# Reading an antibody interface on a Mesotoga hydrolase-fold protein

Our target is an AB hydrolase-1 domain-containing protein from an unclassified Mesotoga, possibly just one domain of it. The binder is an antibody Fv, numbered sequentially along each chain.

Target: MKNSVLAVIALLSTSLFAQDVPELYSAPVKKVQVGEIEMAYKVFGKGSPLLMIAGYGSPLESWDPYVVSALSKEFTVIVFDNRGIGRSTTSNATPSIELFAKGAADLVRTIGFEKVSVMG

Starting design: VH: EVQLVQSGAEVKKPGESLKISCKGSGYDITEHLIGWVRQMPGEGLEWLGIISTQADQTKYSPSFQGQVTISVDKSINTAYLHWSSLKASDTAMYFCAREEYIPLDYYDNEYVADPWGQGTLVTVSS VL: EIQMTQSPSTLSASVGDRVTITCRASQSITERLAWYQQKPGKAPKLLIYKASTLQSGVPSRFSASGSGTEFTLTISGLQPDDFATYYCQQADYNSFAFGQGTKVEIK

Predicted complex (target, then binder):
Amino acid sequence: MKNSVLAVIALLSTSLFAQDVPELYSAPVKKVQVGEIEMAYKVFGKGSPLLMIAGYGSPLESWDPYVVSALSKEFTVIVFDNRGIGRSTTSNATPSIELFAKGAADLVRTIGFEKVSVMG
Amino acid sequence: EVQLVQSGAEVKKPGESLKISCKGSGYDITEHLIGWVRQMPGEGLEWLGIISTQADQTKYSPSFQGQVTISVDKSINTAYLHWSSLKASDTAMYFCAREEYIPLDYYDNEYVADPWGQGTLVTVSS
Amino acid sequence: EIQMTQSPSTLSASVGDRVTITCRASQSITERLAWYQQKPGKAPKLLIYKASTLQSGVPSRFSASGSGTEFTLTISGLQPDDFATYYCQQADYNSFAFGQGTKVEIK
Repeated sequence: MKNSVLAVIALLSTSLFAQDVPELYSAPVKKVQVGEIEMAYKVFGKGSPLLMIAGYGSPLESWDPYVVSALSKEFTVIVFDNRGIGRSTTSNATPSIELFAKGAADLVRTIGFEKVSVMG
Repeated sequence: EVQLVQSGAEVKKPGESLKISCKGSGYDITEHLIGWVRQMPGEGLEWLGIISTQADQTKYSPSFQGQVTISVDKSINTAYLHWSSLKASDTAMYFCAREEYIPLDYYDNEYVADPWGQGTLVTVSS
Repeated sequence: EIQMTQSPSTLSASVGDRVTITCRASQSITERLAWYQQKPGKAPKLLIYKASTLQSGVPSRFSASGSGTEFTLTISGLQPDDFATYYCQQADYNSFAFGQGTKVEIK
């Protein structure tokens, strides 16, 4: 009796939850060391890799979840918090466009992507 | 502890195929590249190829292009080396290794192999 | 494709000796060079990356230098655990060429 009830509840719970939450929010946050900082990111979807670079100062949750969901049907989407944003750490390096670009390139190479498409 | 665990030793005949597994333990193999290296008896290390496990992109040594296939099954955290038609000269120890990206100045880059799998001895004889 | 040439192929040494192994690249590889140690029947072990940076846990008796086309690995005060074969490797996504190896044997 106990096992049967738990199995039914678990199956219903997981099914309903998965259908209702956009993957941008439900995908697990991963963290990885990139040089001297730790960068937070999410990877989900299927297809060619697509790196999505949010506007300056914007965390990865700033994207429209429905746009990201549509893209994730055709692309493996990579979203991240740049240095000093959201769940990512920073260093004493002077901020610059070059530093942000290098950080993004280093992240994707660290997590196993050699070439990605980019959108911003 | 990050480890790569390879499938066991194999004894093969010429013309047979080979599929070696390399299972990641303690990390997600999609977070790094996996490289494959071979070592014939009494000889040095020969790089075979690498795979970007998340992007499913491969690069092979020109010496082995067309002889070997590298693949990954993300669902079981495992990479594979497949050799379609073995020769006696393919007798060797086969290693997988995690290729860790080392950021250098600006856009220069480096990949180093750490850790390595324990190796899979393949003997090809009549 | 870049070729890596090590010398010597074999060297005999005693505990306490200072030994030097050289590695030459056929073209400049900047600092993209790694050194590995391998004992019989075992997988290689990373010793040095970025031409001169010791991997965590590697004893300080190991040192390395070089850039461009010429690289050296030095063991100062050889210990019994150091009798092994050493490989240099171009550590670049475009080519992962290994040197032929240098066997360090007990005299």

All structures and outcomes here are computed predictions, not measurements.

The heavy chain makes most of the starting contacts. In CDR-H1, heavy Asp28 forms a salt bridge with target Lys30, and heavy Leu33 rests on target Gly112. CDR-H2 covers target Val43, Gly112 and Phe113, while CDR-H3 lies against a helix carrying target Lys102, Asp106, Arg109 and Thr110. Light Tyr93 meets target Glu114.

## 1. Heavy Glu31 to Asp and heavy Tyr106 to Phe

Heavy Glu31 only grazes target Tyr41, Thr110 and Ile111, and heavy Tyr106 just brushes target Lys102. With both changes, interaction with the target is predicted to be favoured, and this mutant becomes the best design so far.

Heavy Asp31 forms a salt bridge with target Lys30 and a hydrogen bond to target Tyr41. Heavy Phe106 lies against target Ala101 and Lys102 and makes a backbone hydrogen bond with target Arg109. That arginine also gains a hydrogen bond from heavy Tyr101 and packing from heavy Tyr111. Both loops seem better seated, but we cannot credit either change alone.

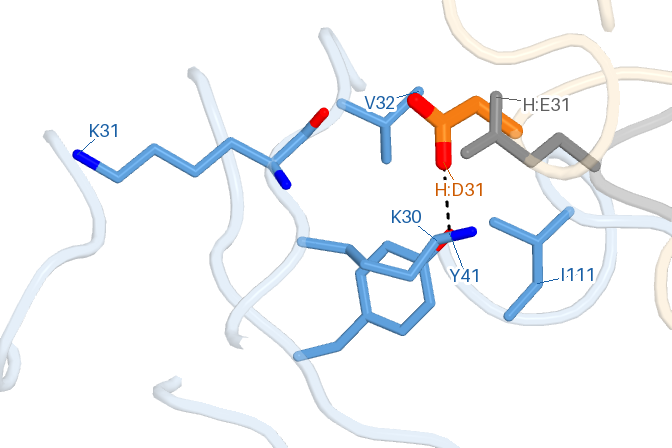
Heavy Glu31 to Asp near target Lys30 and Tyr41, with the old side chain gray, the new one orange and target residues blue. These views use one predicted model apiece and draw its polar contacts as dashes; the text goes by what most predictions agree on, which may be fewer bonds.

## 2. Heavy Asp105 to Glu

Heavy Asp105, in CDR-H3, has only glancing contact with target Lys102 and Arg109. It would seem that Glu leaves predicted affinity far lower.

No reliable binding pose emerges. The charge is unchanged and the old contacts are slight, so they explain little; perhaps the shorter side chain helps shape the loop.

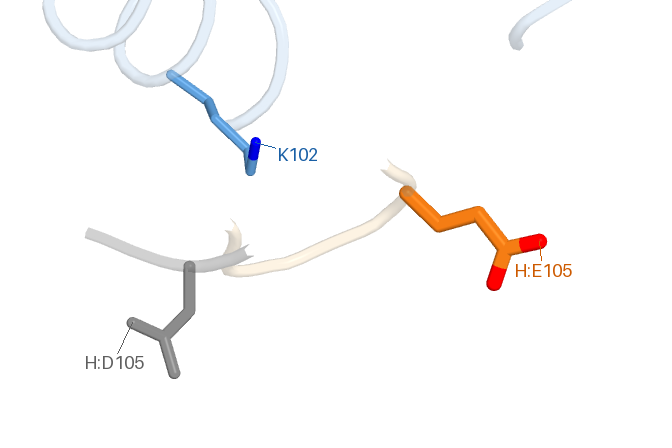
Heavy Asp105 to Glu, overlaid on the earlier pose beside target Lys102.

## 3. Heavy Ala55 to Trp and heavy Pro103 to Asn

Heavy Ala55 sits against target Phe113, and heavy Pro103 against target Asp106. The predicted binding outlook for this pair is strongly negative.

The antibody cannot be placed with confidence. Tryptophan may crowd CDR-H2, and losing proline may loosen CDR-H3, but this mutant cannot separate the two.

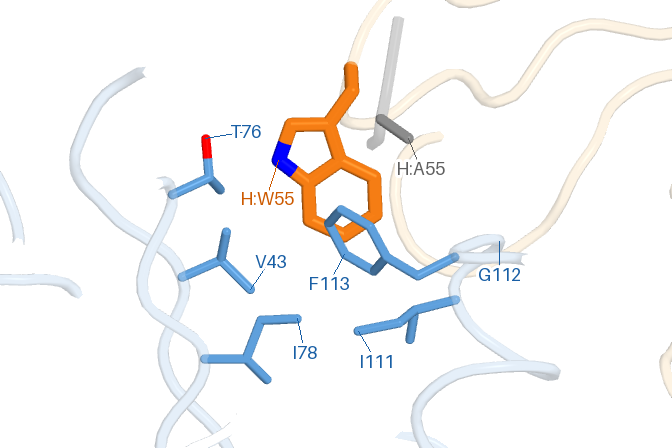
Heavy Ala55 to Trp, overlaid on the earlier pose near target Val43, Thr76 and Phe113.

## 4. Light Tyr93 to Phe

Light Tyr93, in CDR-L3, packs against target Glu114. Phe, placed in the best design so far, leaves predicted binding about where it was, and is not kept.

The new ring makes the same contact, suggesting that the hydroxyl adds little here.

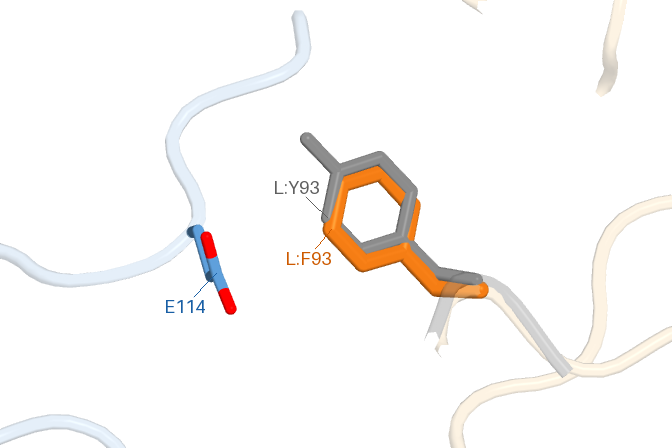
Light Tyr93 to Phe beside target Glu114.

## 5. Heavy Tyr101 to Asp

Heavy Tyr101 hydrogen-bonds to target Asp106 and Arg109 and packs against both, as well as target Thr110. The modelled interaction of the Asp mutant loses a great deal of strength.

Its pose is uncertain. Aspartate probably cannot reach across the helix as tyrosine does, and it brings a negative charge near target Asp106.

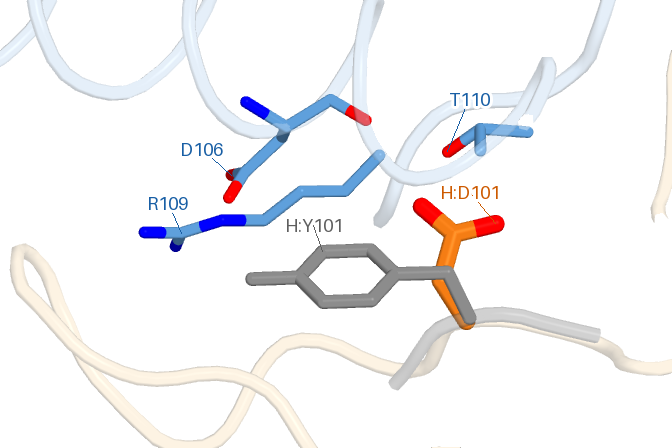
Heavy Tyr101 to Asp, overlaid on the earlier pose with target Asp106, Arg109 and Thr110.

## 6. Heavy Thr30 to Arg

Heavy Thr30, in CDR-H1, hydrogen-bonds to target Lys30. Swapped into the best design so far, Arg is predicted to impair binding severely.

No dependable pose remains. A long side chain likely forfeits threonine's short-range hydrogen bond, and its positive charge may also repel the lysine.

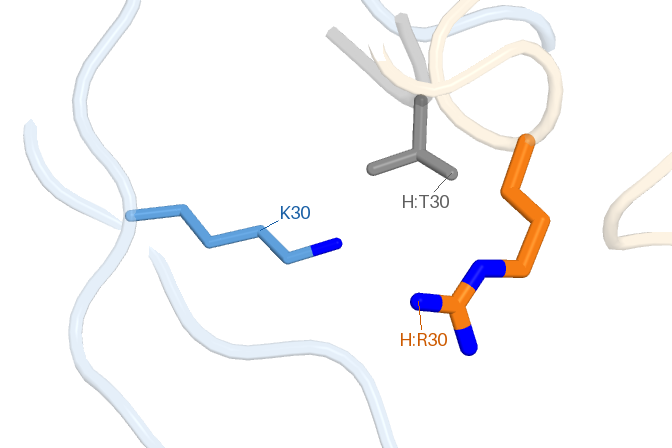
Heavy Thr30 to Arg beside target Lys30.

## 7. Heavy Tyr101 to Phe

This change keeps the ring that lies on target Asp106, Arg109 and Thr110, and removes only the hydroxyl. Under the Phe mutant, interaction is predicted to be strongly disfavoured.

Again the pose is unresolved. Together with Asp, this suggests that the position needs a hydrogen-bonding group held at tyrosine's reach. Compare light Tyr93, where the same deletion hardly matters.

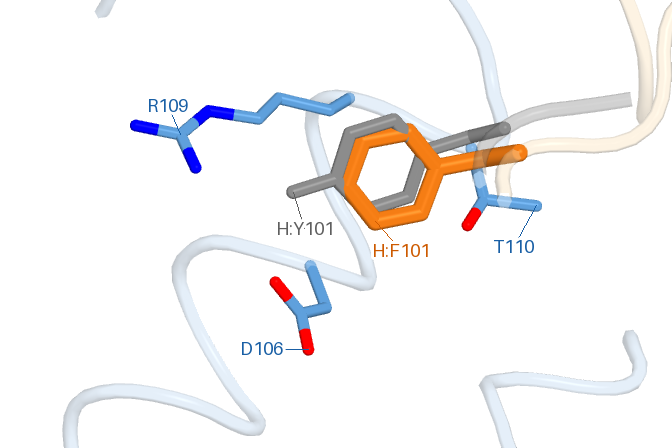
Heavy Tyr101 to Phe with target Asp106, Arg109 and Thr110.

## 8. Heavy Asp31 to Tyr

Heavy Asp31 pairs with target Lys30 and hydrogen-bonds to target Tyr41. Tyr appears to leave computed affinity much lower.

The mutant has no convincing pose. A large ring is probably hard to fit against these target strands, where a short polar group sits comfortably.

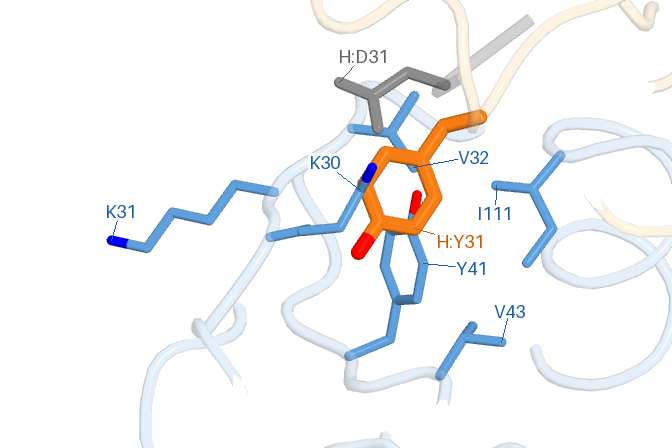
Heavy Asp31 to Tyr, overlaid on the earlier pose among target Lys30, Val32 and Tyr41.

## 9. Heavy Leu104 to Tyr

In the best design so far, heavy Leu104 makes only fleeting contact with target Lys102. The predicted outlook for Tyr is roughly neutral, and leucine stays.

Tyrosine reaches that lysine no better. This side chain probably lies mostly outside the interface.

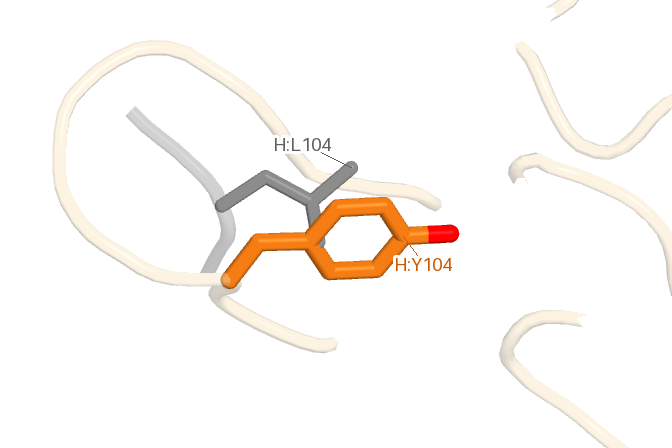
Heavy Leu104 to Tyr, with no target residue near enough to draw.

## 10. Heavy Tyr111 to Lys

Heavy Tyr111, in CDR-H3, packs on target Arg109 and hydrogen-bonds to its backbone. Lys, placed in the best design so far, shifts predicted binding unfavourably.

The lysine finds no stable partner, and heavy Phe106 loses its packing on target Ala101 and its backbone bond with target Arg109. New contacts appear: heavy Lys59 with target Glu114, heavy Pro103 with target Gly35, and heavy Asp105 with target Lys102. These apparently cannot make up for the weakened hold on the arginine.

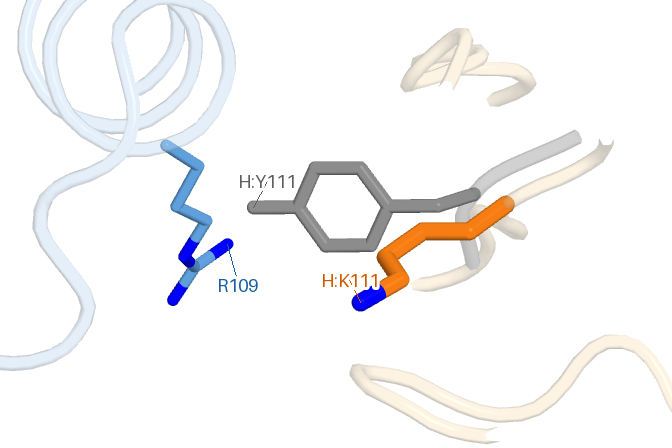
Heavy Tyr111 to Lys beside target Arg109.

## 11. Heavy Thr30 to Tyr

We return to the threonine that hydrogen-bonds to target Lys30. The modelled interaction of the Tyr mutant loses strength against the best design so far.

That bond disappears, and the ring merely skims target Ile111. Since both Arg and Tyr fare worse, a small polar side chain seems to suit this position.

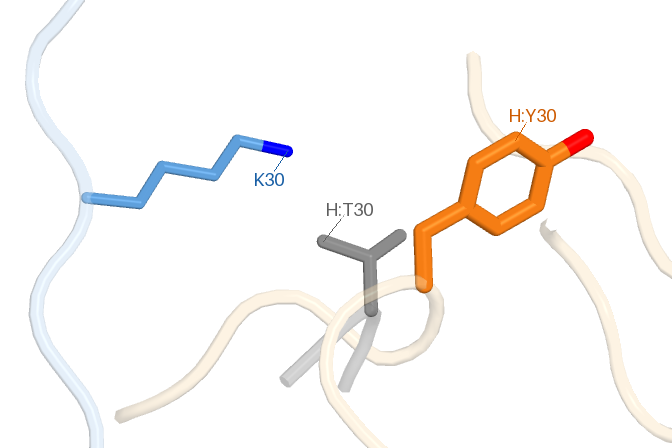
Heavy Thr30 to Tyr beside target Lys30.

## 12. Heavy Gln54 to Leu

Heavy Gln54, in CDR-H2, rests on target Val43 and Phe113. Swapping in Leu does not appreciably alter predicted binding, so glutamine is retained.

Leucine keeps both contacts and adds target Ile111, while heavy Phe106 picks up target Glu98. A nonpolar side chain looks well matched to this patch, yet extra contacts need not bring a predicted gain.

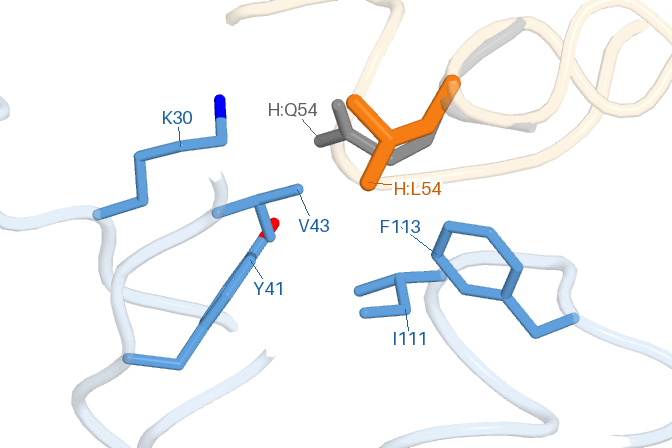
Heavy Gln54 to Leu near target Val43, Ile111 and Phe113.

## 13. Heavy Asp31 to Asn

This change keeps the size but removes the charge of the residue that pairs with target Lys30 and bonds to target Tyr41. Under the Asn mutant, interaction is predicted to be favoured, and it becomes the best design so far.

The salt bridge goes, but heavy Asn31 keeps the Tyr41 bond, packs on target Val32 and hydrogen-bonds to the backbone of target Lys31. An amide can donate hydrogen bonds as well as accept them, which may suit a strand better than a carboxylate does.

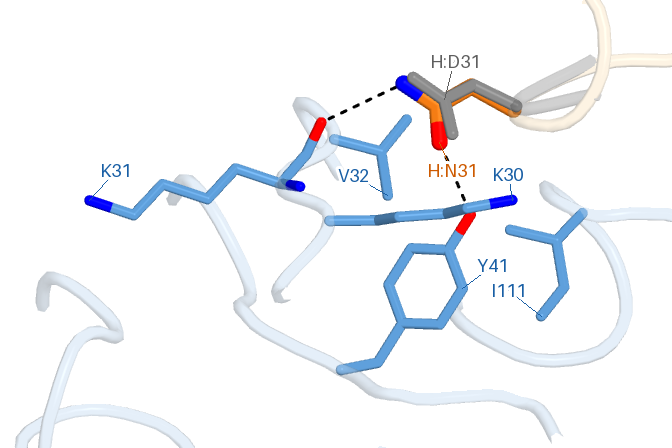
Heavy Asp31 to Asn among target Lys30, Lys31, Val32 and Tyr41.

## 14. Heavy Ala55 to Trp

Heavy Ala55, which touches target Phe113, now changes alone, in the design carrying heavy Asn31. It would seem that Trp leaves predicted affinity far lower.

No trustworthy pose is found, probably because the bulky ring lacks room. This change could account for the result of mutant 3, leaving the effect of heavy Pro103 to Asn unknown.

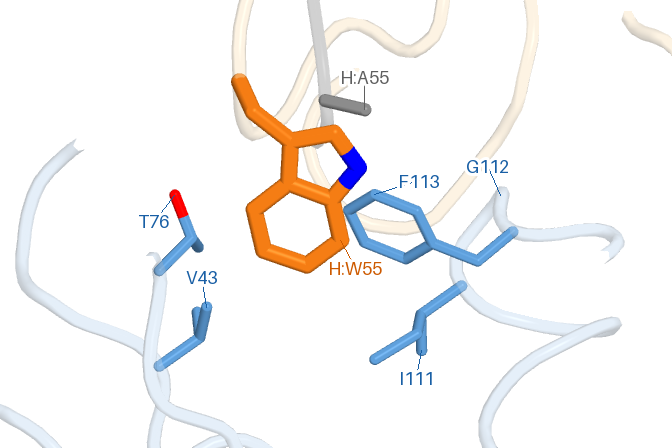
Heavy Ala55 to Trp near target Val43, Thr76 and Phe113.

## 15. Heavy Tyr111 to Leu

Heavy Tyr111 still lies on target Arg109 and bonds to its backbone. With Leu, the predicted binding outlook is sharply negative.

The pose becomes unreliable. Neither Leu nor Lys offers an aromatic face with a hydroxyl, so that combination probably matters, though we cannot say which part matters more.

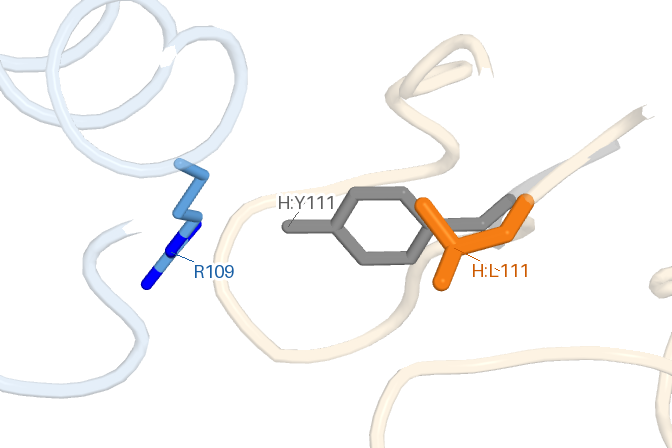
Heavy Tyr111 to Leu beside target Arg109.

## 16. Heavy Asn109 to Tyr

Heavy Asn109, in CDR-H3, has no lasting contact with the target. Tyr, placed in the best design so far, shifts predicted binding favourably and is kept.

The new ring packs on target Arg109, while heavy Tyr101 gives up its hydrogen bond to that residue. Aromatic rings pack well against arginine, which plausibly outweighs the loss.

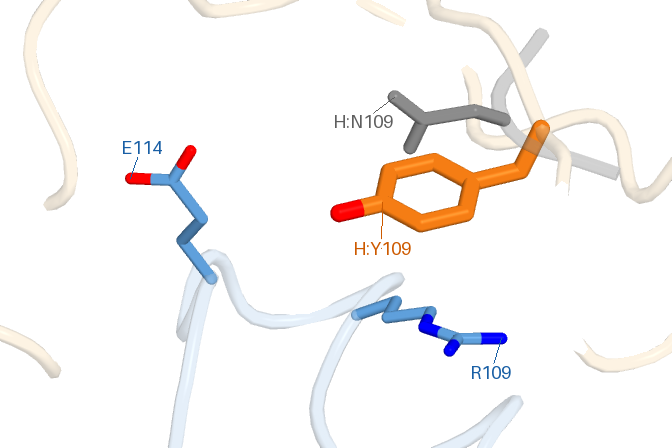
Heavy Asn109 to Tyr near target Arg109 and Glu114.

## What this target asks of a binder

Mutant 16 is the best overall, carrying heavy Asn31, Phe106 and Tyr109. Its interface is confidently modelled, and its predicted binding is far better than the starting design's.

Final design: VH: EVQLVQSGAEVKKPGESLKISCKGSGYDITNHLIGWVRQMPGEGLEWLGIISTQADQTKYSPSFQGQVTISVDKSINTAYLHWSSLKASDTAMYFCAREEYIPLDFYDYEYVADPWGQGTLVTVSS VL: EIQMTQSPSTLSASVGDRVTITCRASQSITERLAWYQQKPGKAPKLLIYKASTLQSGVPSRFSASGSGTEFTLTISGLQPDDFATYYCQQADYNSFAFGQGTKVEIK

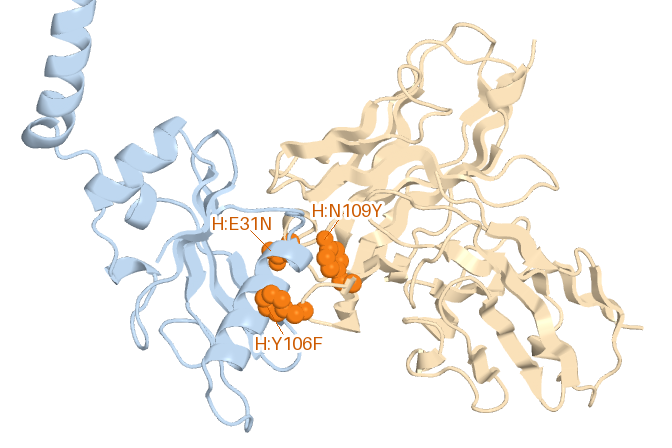
The final complex, with the target pale blue, the binder pale orange and side chains that differ from the start as orange spheres.

On the target helix, the predictions favour aromatic residues. Heavy Tyr101 bonds to target Asp106, heavy Phe106 covers target Ala101, Lys102 and Ala105, and heavy Tyr109 and Tyr111 pack on target Arg109.

On the strands, they favour short polar side chains: heavy Asp28 and Thr30 at target Lys30, and heavy Asn31 at target Tyr41 and the Lys31 backbone. At the target loop, heavy Leu33 and Ser52 meet Gly112, a small heavy Ala55 fits against Phe113, and heavy Lys59 and light Tyr93 engage Glu114.

Heavy positions 54 and 104 and light position 93 each tolerate the one substitution tried. The predictions argue against bulk at heavy 30, 31 and 55, lengthening heavy Asp105, and replacing heavy Tyr101 or Tyr111.